# A nanobody against an ArsR/SmtB transcription factor

A single phenylalanine supplies the only aromatic ring in the site we are looking at, among aliphatic side chains, aspartates and lysines. It belongs to our target, an ArsR/SmtB family transcription factor from Terribacillus saccharophilus.

Here is the target: MHLTNKLHVEKTTKCLRLLSDPTRLMILKLVQKQAYCVCQFVDMFDTSQPAISQHLRKLKNAGMLHEEKRGQWRFFSINDEFEGKDLVISILDQLDENDPVFQTIKKKECPVDCN

And here is the starting nanobody, our binder: QVQLVESGGGLVQAGGSLRLSCAASGNIFKIYIMGWYRQTPGSQRELVATIRRSKNRPAGNTNYVDSVKGRFTISGDNAKNTVYLQMSSLKPEDTAVYYCNLEQVRIITVKVYNYWGQGTQVTVSS

Folding the sequences together gives this model.
């Protein structure tokens, strides 16, 4: 017996378009394990804060991210439930954590002191 | 197109100290990793220490191989893209060619870049 969480073509296409960007793909992979703040992503991806904020907003608007305030910092983590979660998790599970790109990005992580 | 210029190697008696320097130039990104590796003949290069570098922030996120913890200190100078390895309490087993490394990633093209210096000999006599 199959229990199915099938998606319409439109939602499937939207999920795939969001994950096709290397930065958004890596953001989602990272937040599966722990929450991160904007400045940590800026450091890891060596890009501007407005560019990171735009990626985060796209993912949050799609329901994929949860935002939480911890003191002066805003942290992002993966949402427990959202339309398309099974597809997104399946894609993330195919990523090799030993990939040199992922490993080098992790080395650039700033400790939680994001000042 | 990154160049690394190492200096500070030499001969020292056991218990002594040396300071290695590595100056980086060329197409260096905002955030990058610099480090020191060492190699003896017939062995693979061994990680010694790494440090996360930033043009806009103080140096941070140091990492050391266990055999040098408490004896070696890696540090950086933001003004010159330069890192240092302060080696203290040197032992004969620290004798090796020491290589500077710079590692950086461009996420948009999904590409990692690694650069190496020429190596500098450190010899610790008994």
């Amino acid at each position: 017996m199959h229990l199915t969480n099938k998606l319409h073509v439109e939602k499937t296409t939207k999920c795939l378009r969001l994950l096709s960007d290397p930065t958004r793909l890596m953001i989602l992979k990272l937040v599966q394990k722990q929450a991160y703040c904007v400045c940590q992503f800026v450091d890891m991806f060596d890009t501007s804060q407005p560019a990171i904020s735009q990626h985060l907003r796209k993912l949050k608007n799609a329901g994929m991210l949860h935002e939480e305030k911890r003191g002066q910092w805003r942290f992002f983590s993966i949402n427990d439930e959202f339309e398309g979660k099974d597809l997104v998790i399946s894609i993330l599970d195919q990523l090799d954590e030993n990939d040199p790109v992922f490993q080098t990005i992790k080395k650039k992580e700033c400790p939680v002191d994001c000042n | 197109q990154v160049q690394l210029v190492e200096s500070g190697g030499g001969l020292v008696q056991a218990g002594g100290s040396l300071r290695l320097s590595c100056a980086a130039s060329g197409n260096i990104f905002k955030i990058y990793i610099m480090g020191w590796y060492r190699q003896t003949p017939g062995s693979q290069r061994e990680l010694v220490a790494t440090i996360r570098r930033s043009k806009n922030r103080p140096a941070g996120n140091t990492n050391y191989v266990d055999s040098v913890k408490g004896r070696f200190t890696i540090s950086g100078d933001n003004a010159k893209n330069t890192v240092y390895l302060q080696m203290s309490s040197l032992k004969p087993e620290d004798t090796a060619v020491y290589y500077c490394n710079l590692e950086q990633v461009r996420i948009i093209t999904v590409k990692v870049y690694n650069y190496w210096g020429q190596g500098t000999q450190v010899t610790v006599s008994s």

All the structures and binding outcomes that follow are computed, and none is measured. Numbering runs sequentially along each chain, without an antibody scheme. Each candidate is made from the best design so far, the incumbent, and compared with it.

1. We begin in CDR1 with tyrosine in place of Phe29 and threonine in place of Ile31, and predicted binding is stronger. Ile31 rests against the target's Asp43 and Lys108. Threonine stays against Asp43 and adds hydrogen bonds to that residue's backbone, to Lys108 and, through its own backbone, to target Asp46. A small polar side chain plausibly suits these charged neighbours. Position 29 only grazes Asp46 with either ring, but we cannot divide the credit. Both swaps go forward.

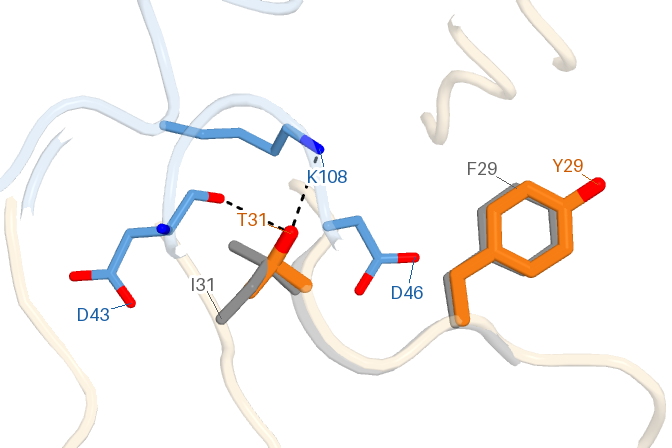
Threonine in place of Ile31 and tyrosine in place of Phe29, with old side chains gray, new ones orange, and target Asp43, Asp46 and Lys108 blue. Throughout, dashed lines are the polar contacts of just the one model drawn; the text goes by what most predictions agree on, which may be fewer bonds.

2. Next come histidine in place of Thr31 and, in CDR3, tyrosine in place of Val105. This candidate scores far below the incumbent. Thr31 has its hydrogen bonds to lose, and Val105 its contact with target Thr104. The variant cannot be placed reliably, so we have no new contacts to read. Either ring may be too bulky for its surroundings.

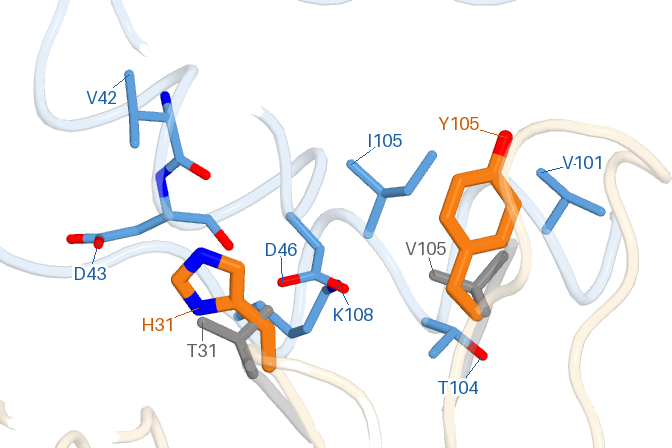
Histidine in place of Thr31 and tyrosine in place of Val105, laid onto the earlier pose near target Asp43, Asp46, Thr104 and Lys108.

3. Tyrosine in place of Ile33, in CDR1, with tryptophan in place of Val105, is predicted to be very harmful. In the incumbent, Ile33 lies against the target's Lys107 and Lys108, whose long hydrocarbon stems can suit an aliphatic partner, while Val105 meets target Thr104. No dependable pose emerges with the two aromatics. Crowding is again a reasonable guess, though we cannot say at which position.

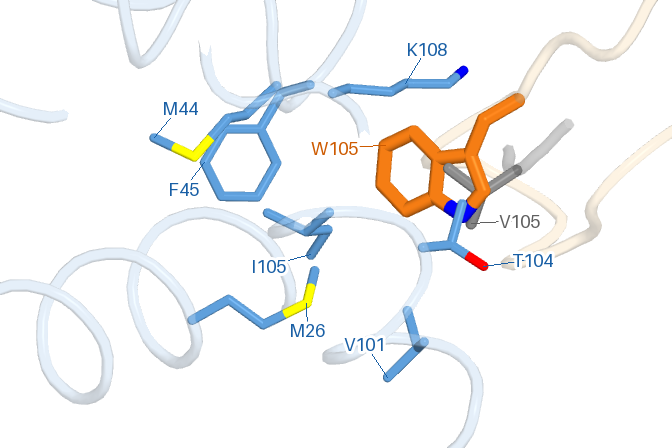
Tryptophan in place of Val105, with target residues including Phe45, Val101, Thr104 and Ile105.

4. Now take leucine in place of Val105 and leucine in place of Val112, both in CDR3. The pair is computed to be favorable. Binder position 105 moves its contact from the target's Thr104 to its Val101 and Ile105. Position 112 keeps target Pro100 and trades Val101 for Thr104. One extra carbon apiece may let these side chains fit the helix better. Elsewhere, the binder's framework Asn61 gains a hydrogen bond to the backbone of target Lys107, and binder Ile107 loses touch with target Ile105. This becomes the incumbent.

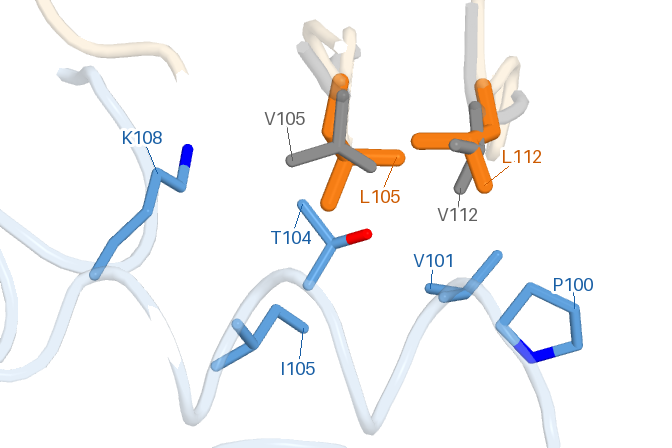
Leucines in place of Val105 and Val112, beside target Pro100, Val101, Thr104 and Ile105.

5. With aspartate in place of Arg106 and valine in place of Leu112, predicted binding is weaker. Neither residue at CDR3 position 106 holds a lasting contact with the target. Valine at 112 keeps target Pro100 but switches from Thr104 back to Val101. The shorter reach may explain the decline, although reversing a charge could matter even without direct contact.

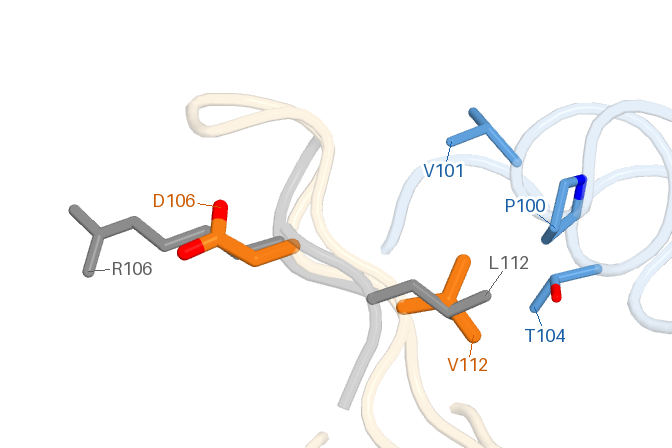
Valine in place of Leu112 and aspartate in place of Arg106, with target Pro100, Val101 and Thr104.

6. Phenylalanine in place of Lys30, in CDR1, and alanine in place of Ile107, in CDR3, are together computed to be highly unfavorable. In the incumbent, the backbone of Lys30 hydrogen bonds to target Asp46, and Ile107 nestles against target Pro22 and Phe45, our lone aromatic. The candidate has no trustworthy pose. Alanine would remove much of that nonpolar contact, but the swap at 30 may share the blame.

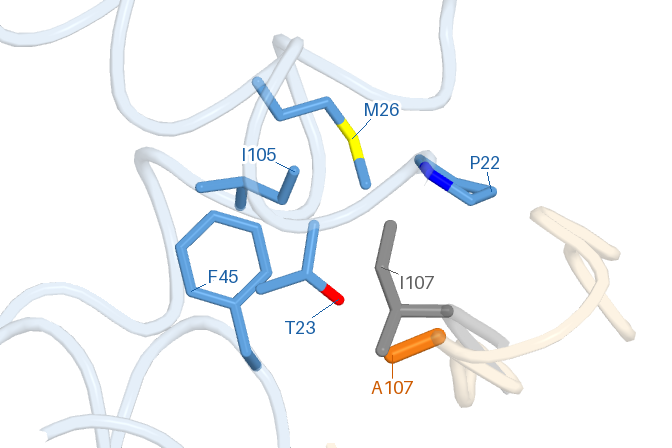
Alanine in place of Ile107, near target Pro22, Met26 and Phe45.

7. Here we have tyrosine in place of Pro58, in CDR2, and serine in place of Glu103, in CDR3. Predicted binding is much weaker. Glu103 lies against target Thr104, hydrogen bonds to it and forms a salt bridge with target Lys107. Serine is short and uncharged, so it could not supply that bridge. Pro58 has no persistent target contact but may shape its loop. With the candidate's placement uncertain, both explanations remain inferences.

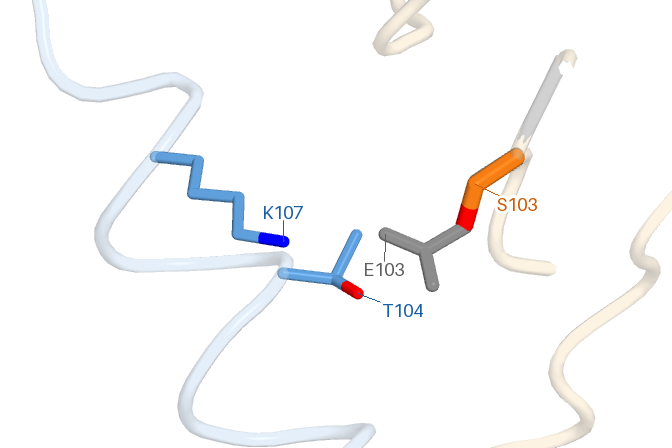
Serine in place of Glu103, laid onto the earlier pose beside target Thr104 and Lys107.

8. Phenylalanine in place of Tyr29 and isoleucine in place of Thr31 restore the original CDR1, and the candidate scores far below the incumbent. Isoleucine leans on target Asp46 and Lys108, but the hydrogen bonds of Thr31 and its contact with target Asp43 are gone. Position 29 also loses its faint touch on Asp46. The missing hydrogen bonds are a tempting explanation, yet two hydroxyl groups leave at once, and either could matter.

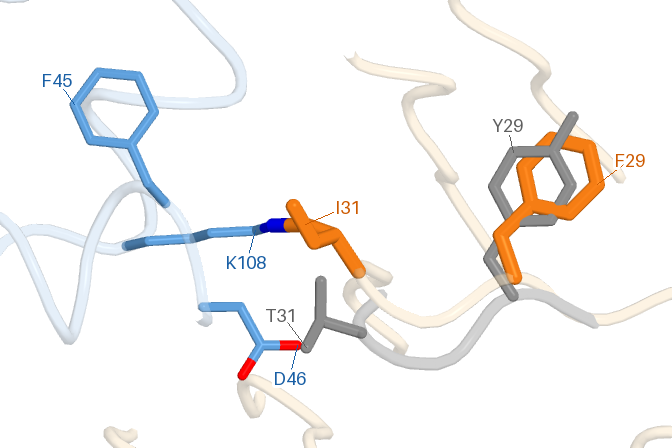
Isoleucine in place of Thr31 and phenylalanine in place of Tyr29, with the old binder laid onto the new pose near target Phe45, Asp46 and Lys108.

9. Valine in place of Ile33, together with lysine in place of Arg52 in CDR2, is predicted to be very harmful. Valine keeps the contacts with target Lys107 and Lys108. Arg52 lies along target Lys108 and Cys110; lysine keeps the first, drops the second and forms a salt bridge with target Asp43. Meanwhile, binder Arg57 stops resting on Asp43, and binder Asn61 loses its bond to the Lys107 backbone. The new salt bridge apparently cannot pay for the disturbance around it.

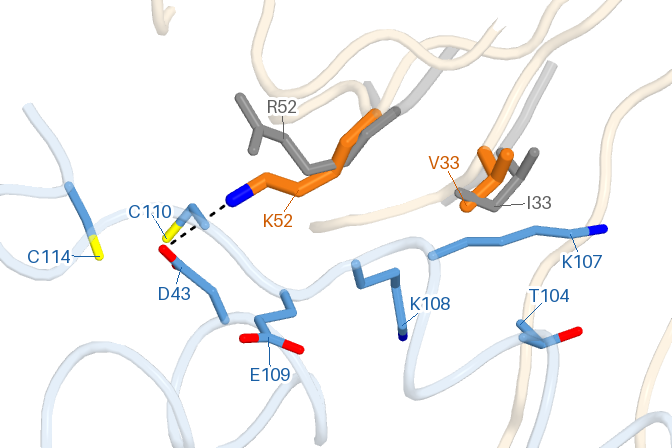
Lysine in place of Arg52 and valine in place of Ile33, with target residues including Asp43, Lys107, Lys108 and Cys110.

10. Consider isoleucine in place of Arg52 and threonine in place of Ile107. This pair is computed to be strongly unfavorable, and it yields no reliable pose. Isoleucine lacks the length and charge that arginine brings to target Lys108 and Cys110. Threonine would put a hydroxyl against the nonpolar rings of target Pro22 and Phe45. Either mismatch could account for the result.

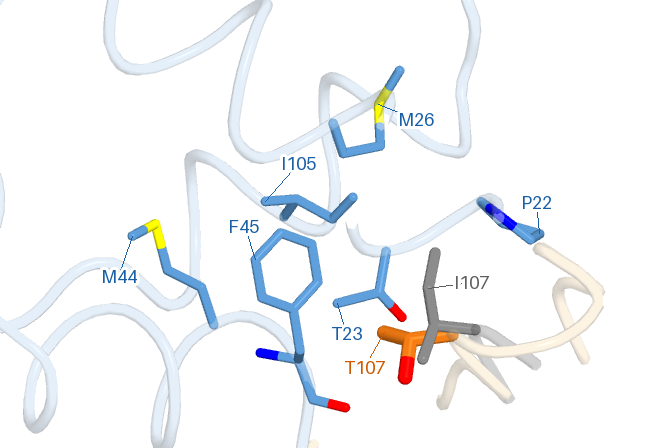
Threonine in place of Ile107, laid onto the earlier pose near target Pro22, Met26 and Phe45.

11. With phenylalanine in place of Tyr29 and alanine in place of Ile107, predicted binding is far weaker. This time we can read the contacts: alanine still reaches target Phe45 but loses Pro22, while position 29 brushes target Asp46 as before. That suggests binder position 107 needs enough bulk to span both rings. Remember, though, that the same swap at 29 is also part of candidate 8.

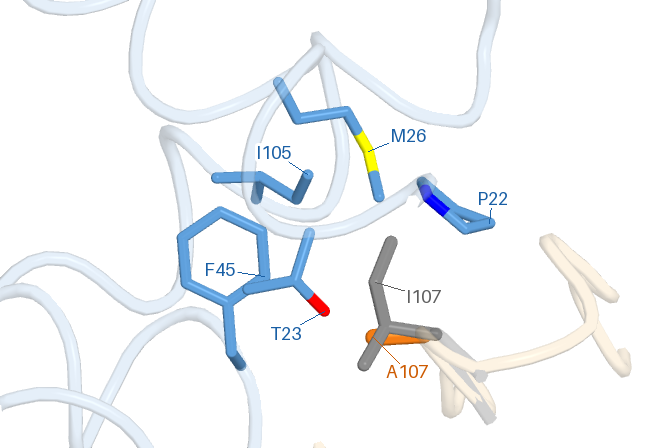
Alanine in place of Ile107, with target Pro22, Thr23, Met26, Phe45 and Ile105.

12. Threonine in place of Asn56, in CDR2, and glutamine in place of Ile108, in CDR3, are together predicted to be helpful. Position 56 has no stable target contact before or after. Ile108 skims target Pro22, and glutamine skims both Pro22 and Thr47. A polar side chain may be more comfortable at this rim, but the contacts do not really explain the gain. Both swaps join the incumbent.

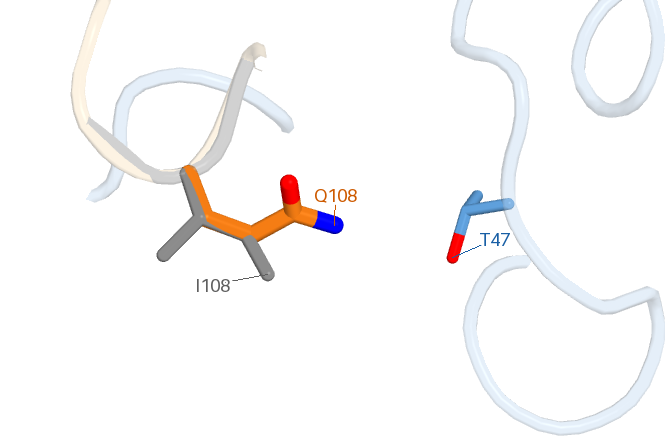
Glutamine in place of Ile108, beside target Thr47.

13. Valine in place of Leu105 and valine in place of Leu112 give a candidate that scores below the incumbent. Binder position 105 retreats from the target's Val101 and Ile105 to Thr104, and position 112 exchanges target Thr104 for Val101. The bond from binder Asn61 to the backbone of target Lys107 disappears too. This mirrors candidate 4 and supports the leucines as a pair.

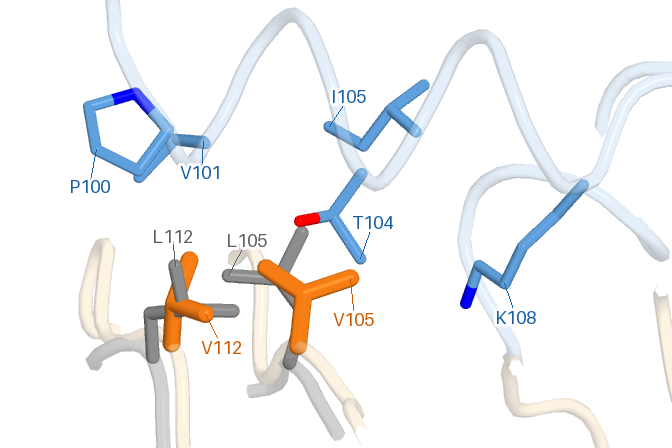
Valines in place of Leu105 and Leu112, beside target Pro100, Val101, Thr104 and Ile105.

14. Now we try lysine in place of Tyr29 and aspartate in place of Arg52, and predicted binding is much weaker. In the incumbent, Arg52 contacts target Lys108 and Cys110 and hydrogen bonds to the Glu109 backbone. Aspartate instead forms a salt bridge with Lys108, the nanobody shifts, and position 29 loses its light touch on target Asp46. Binder Thr31 gives up target Asp43 and trades its backbone bond to Asp46 for another hydrogen bond there. Binder Tyr37 and Ser54 gain bonds to target Lys107 and Lys108, respectively. The reversed charge may draw the binder into a poorer arrangement.

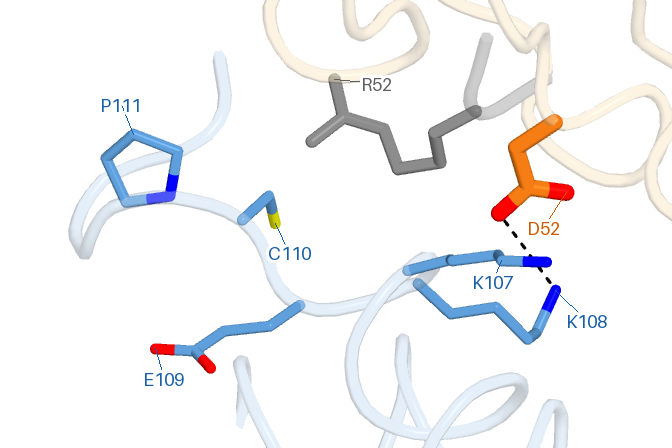
Aspartate in place of Arg52, with the target stretch from Lys107 to Pro111.

15. Isoleucine in place of Thr31, with phenylalanine in place of Tyr32 next door, is predicted to be harmless, scoring about level with the incumbent, which stays. Isoleucine touches target Asp43, Asp46 and Lys108 and keeps the backbone bond to Asp46, but loses the other two hydrogen bonds. Position 32 loses a glancing contact with Lys108. So the threonine hydroxyl seems dispensable here. Unless Phe32 compensates, the drop in candidate 8 may owe more to Tyr29 or to that backbone bond.

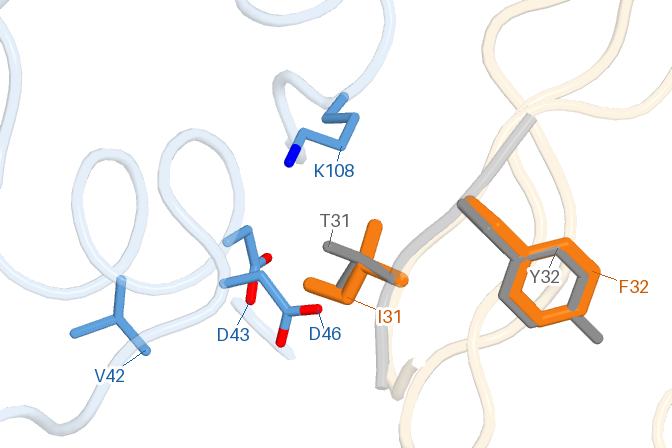
Isoleucine in place of Thr31 and phenylalanine in place of Tyr32, near target Asp43, Asp46 and Lys108.

The best design overall is candidate 12, which carries Tyr29, Thr31, Thr56, Leu105, Gln108 and Leu112. It scores far above the start, and its interface is predicted with confidence.

Here is its sequence: QVQLVESGGGLVQAGGSLRLSCAASGNIYKTYIMGWYRQTPGSQRELVATIRRSKTRPAGNTNYVDSVKGRFTISGDNAKNTVYLQMSSLKPEDTAVYYCNLEQLRIQTVKLYNYWGQGTQVTVSS

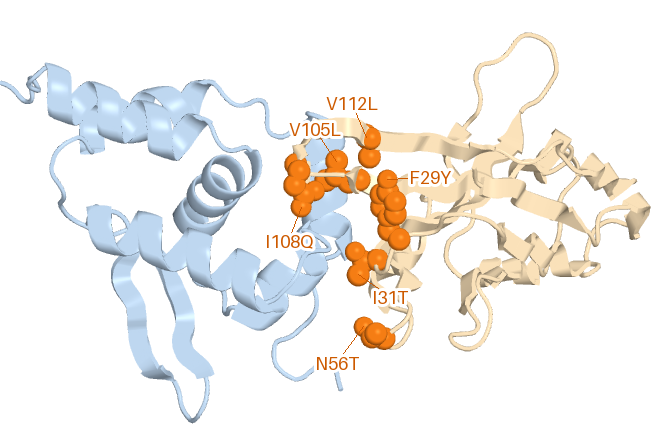
The whole final complex, with the target pale blue, the binder pale orange and side chains that differ from the start as orange spheres.

So what does this target want? The predictions favor medium-sized aliphatic side chains in the binder's CDR3: Leu105 against target Val101 and Ile105, Leu112 against target Pro100 and Thr104, and Ile107 across target Pro22 and Phe45. Binder Val110, never varied, adds contact with target Pro22 and Val101.

Around the charged part of the site, they favor keeping the binder's Ile33 and Arg52 against target Lys108, and its Glu103 at target Thr104. Binder Arg57 pairs with target Asp43, and binder Asn61 bonds to the target backbone, though neither is tested. Binder position 31 suits a compact, branched residue that preserves the backbone bond to target Asp46. Tyrosine at 29 looks worth keeping, although its contacts do not show why.

The predictions argue against aromatics at binder position 105, small residues at 107, and replacing Arg52, even when the replacement gains a salt bridge. Because every swap comes with a partner, each of these preferences is an inference from pairs.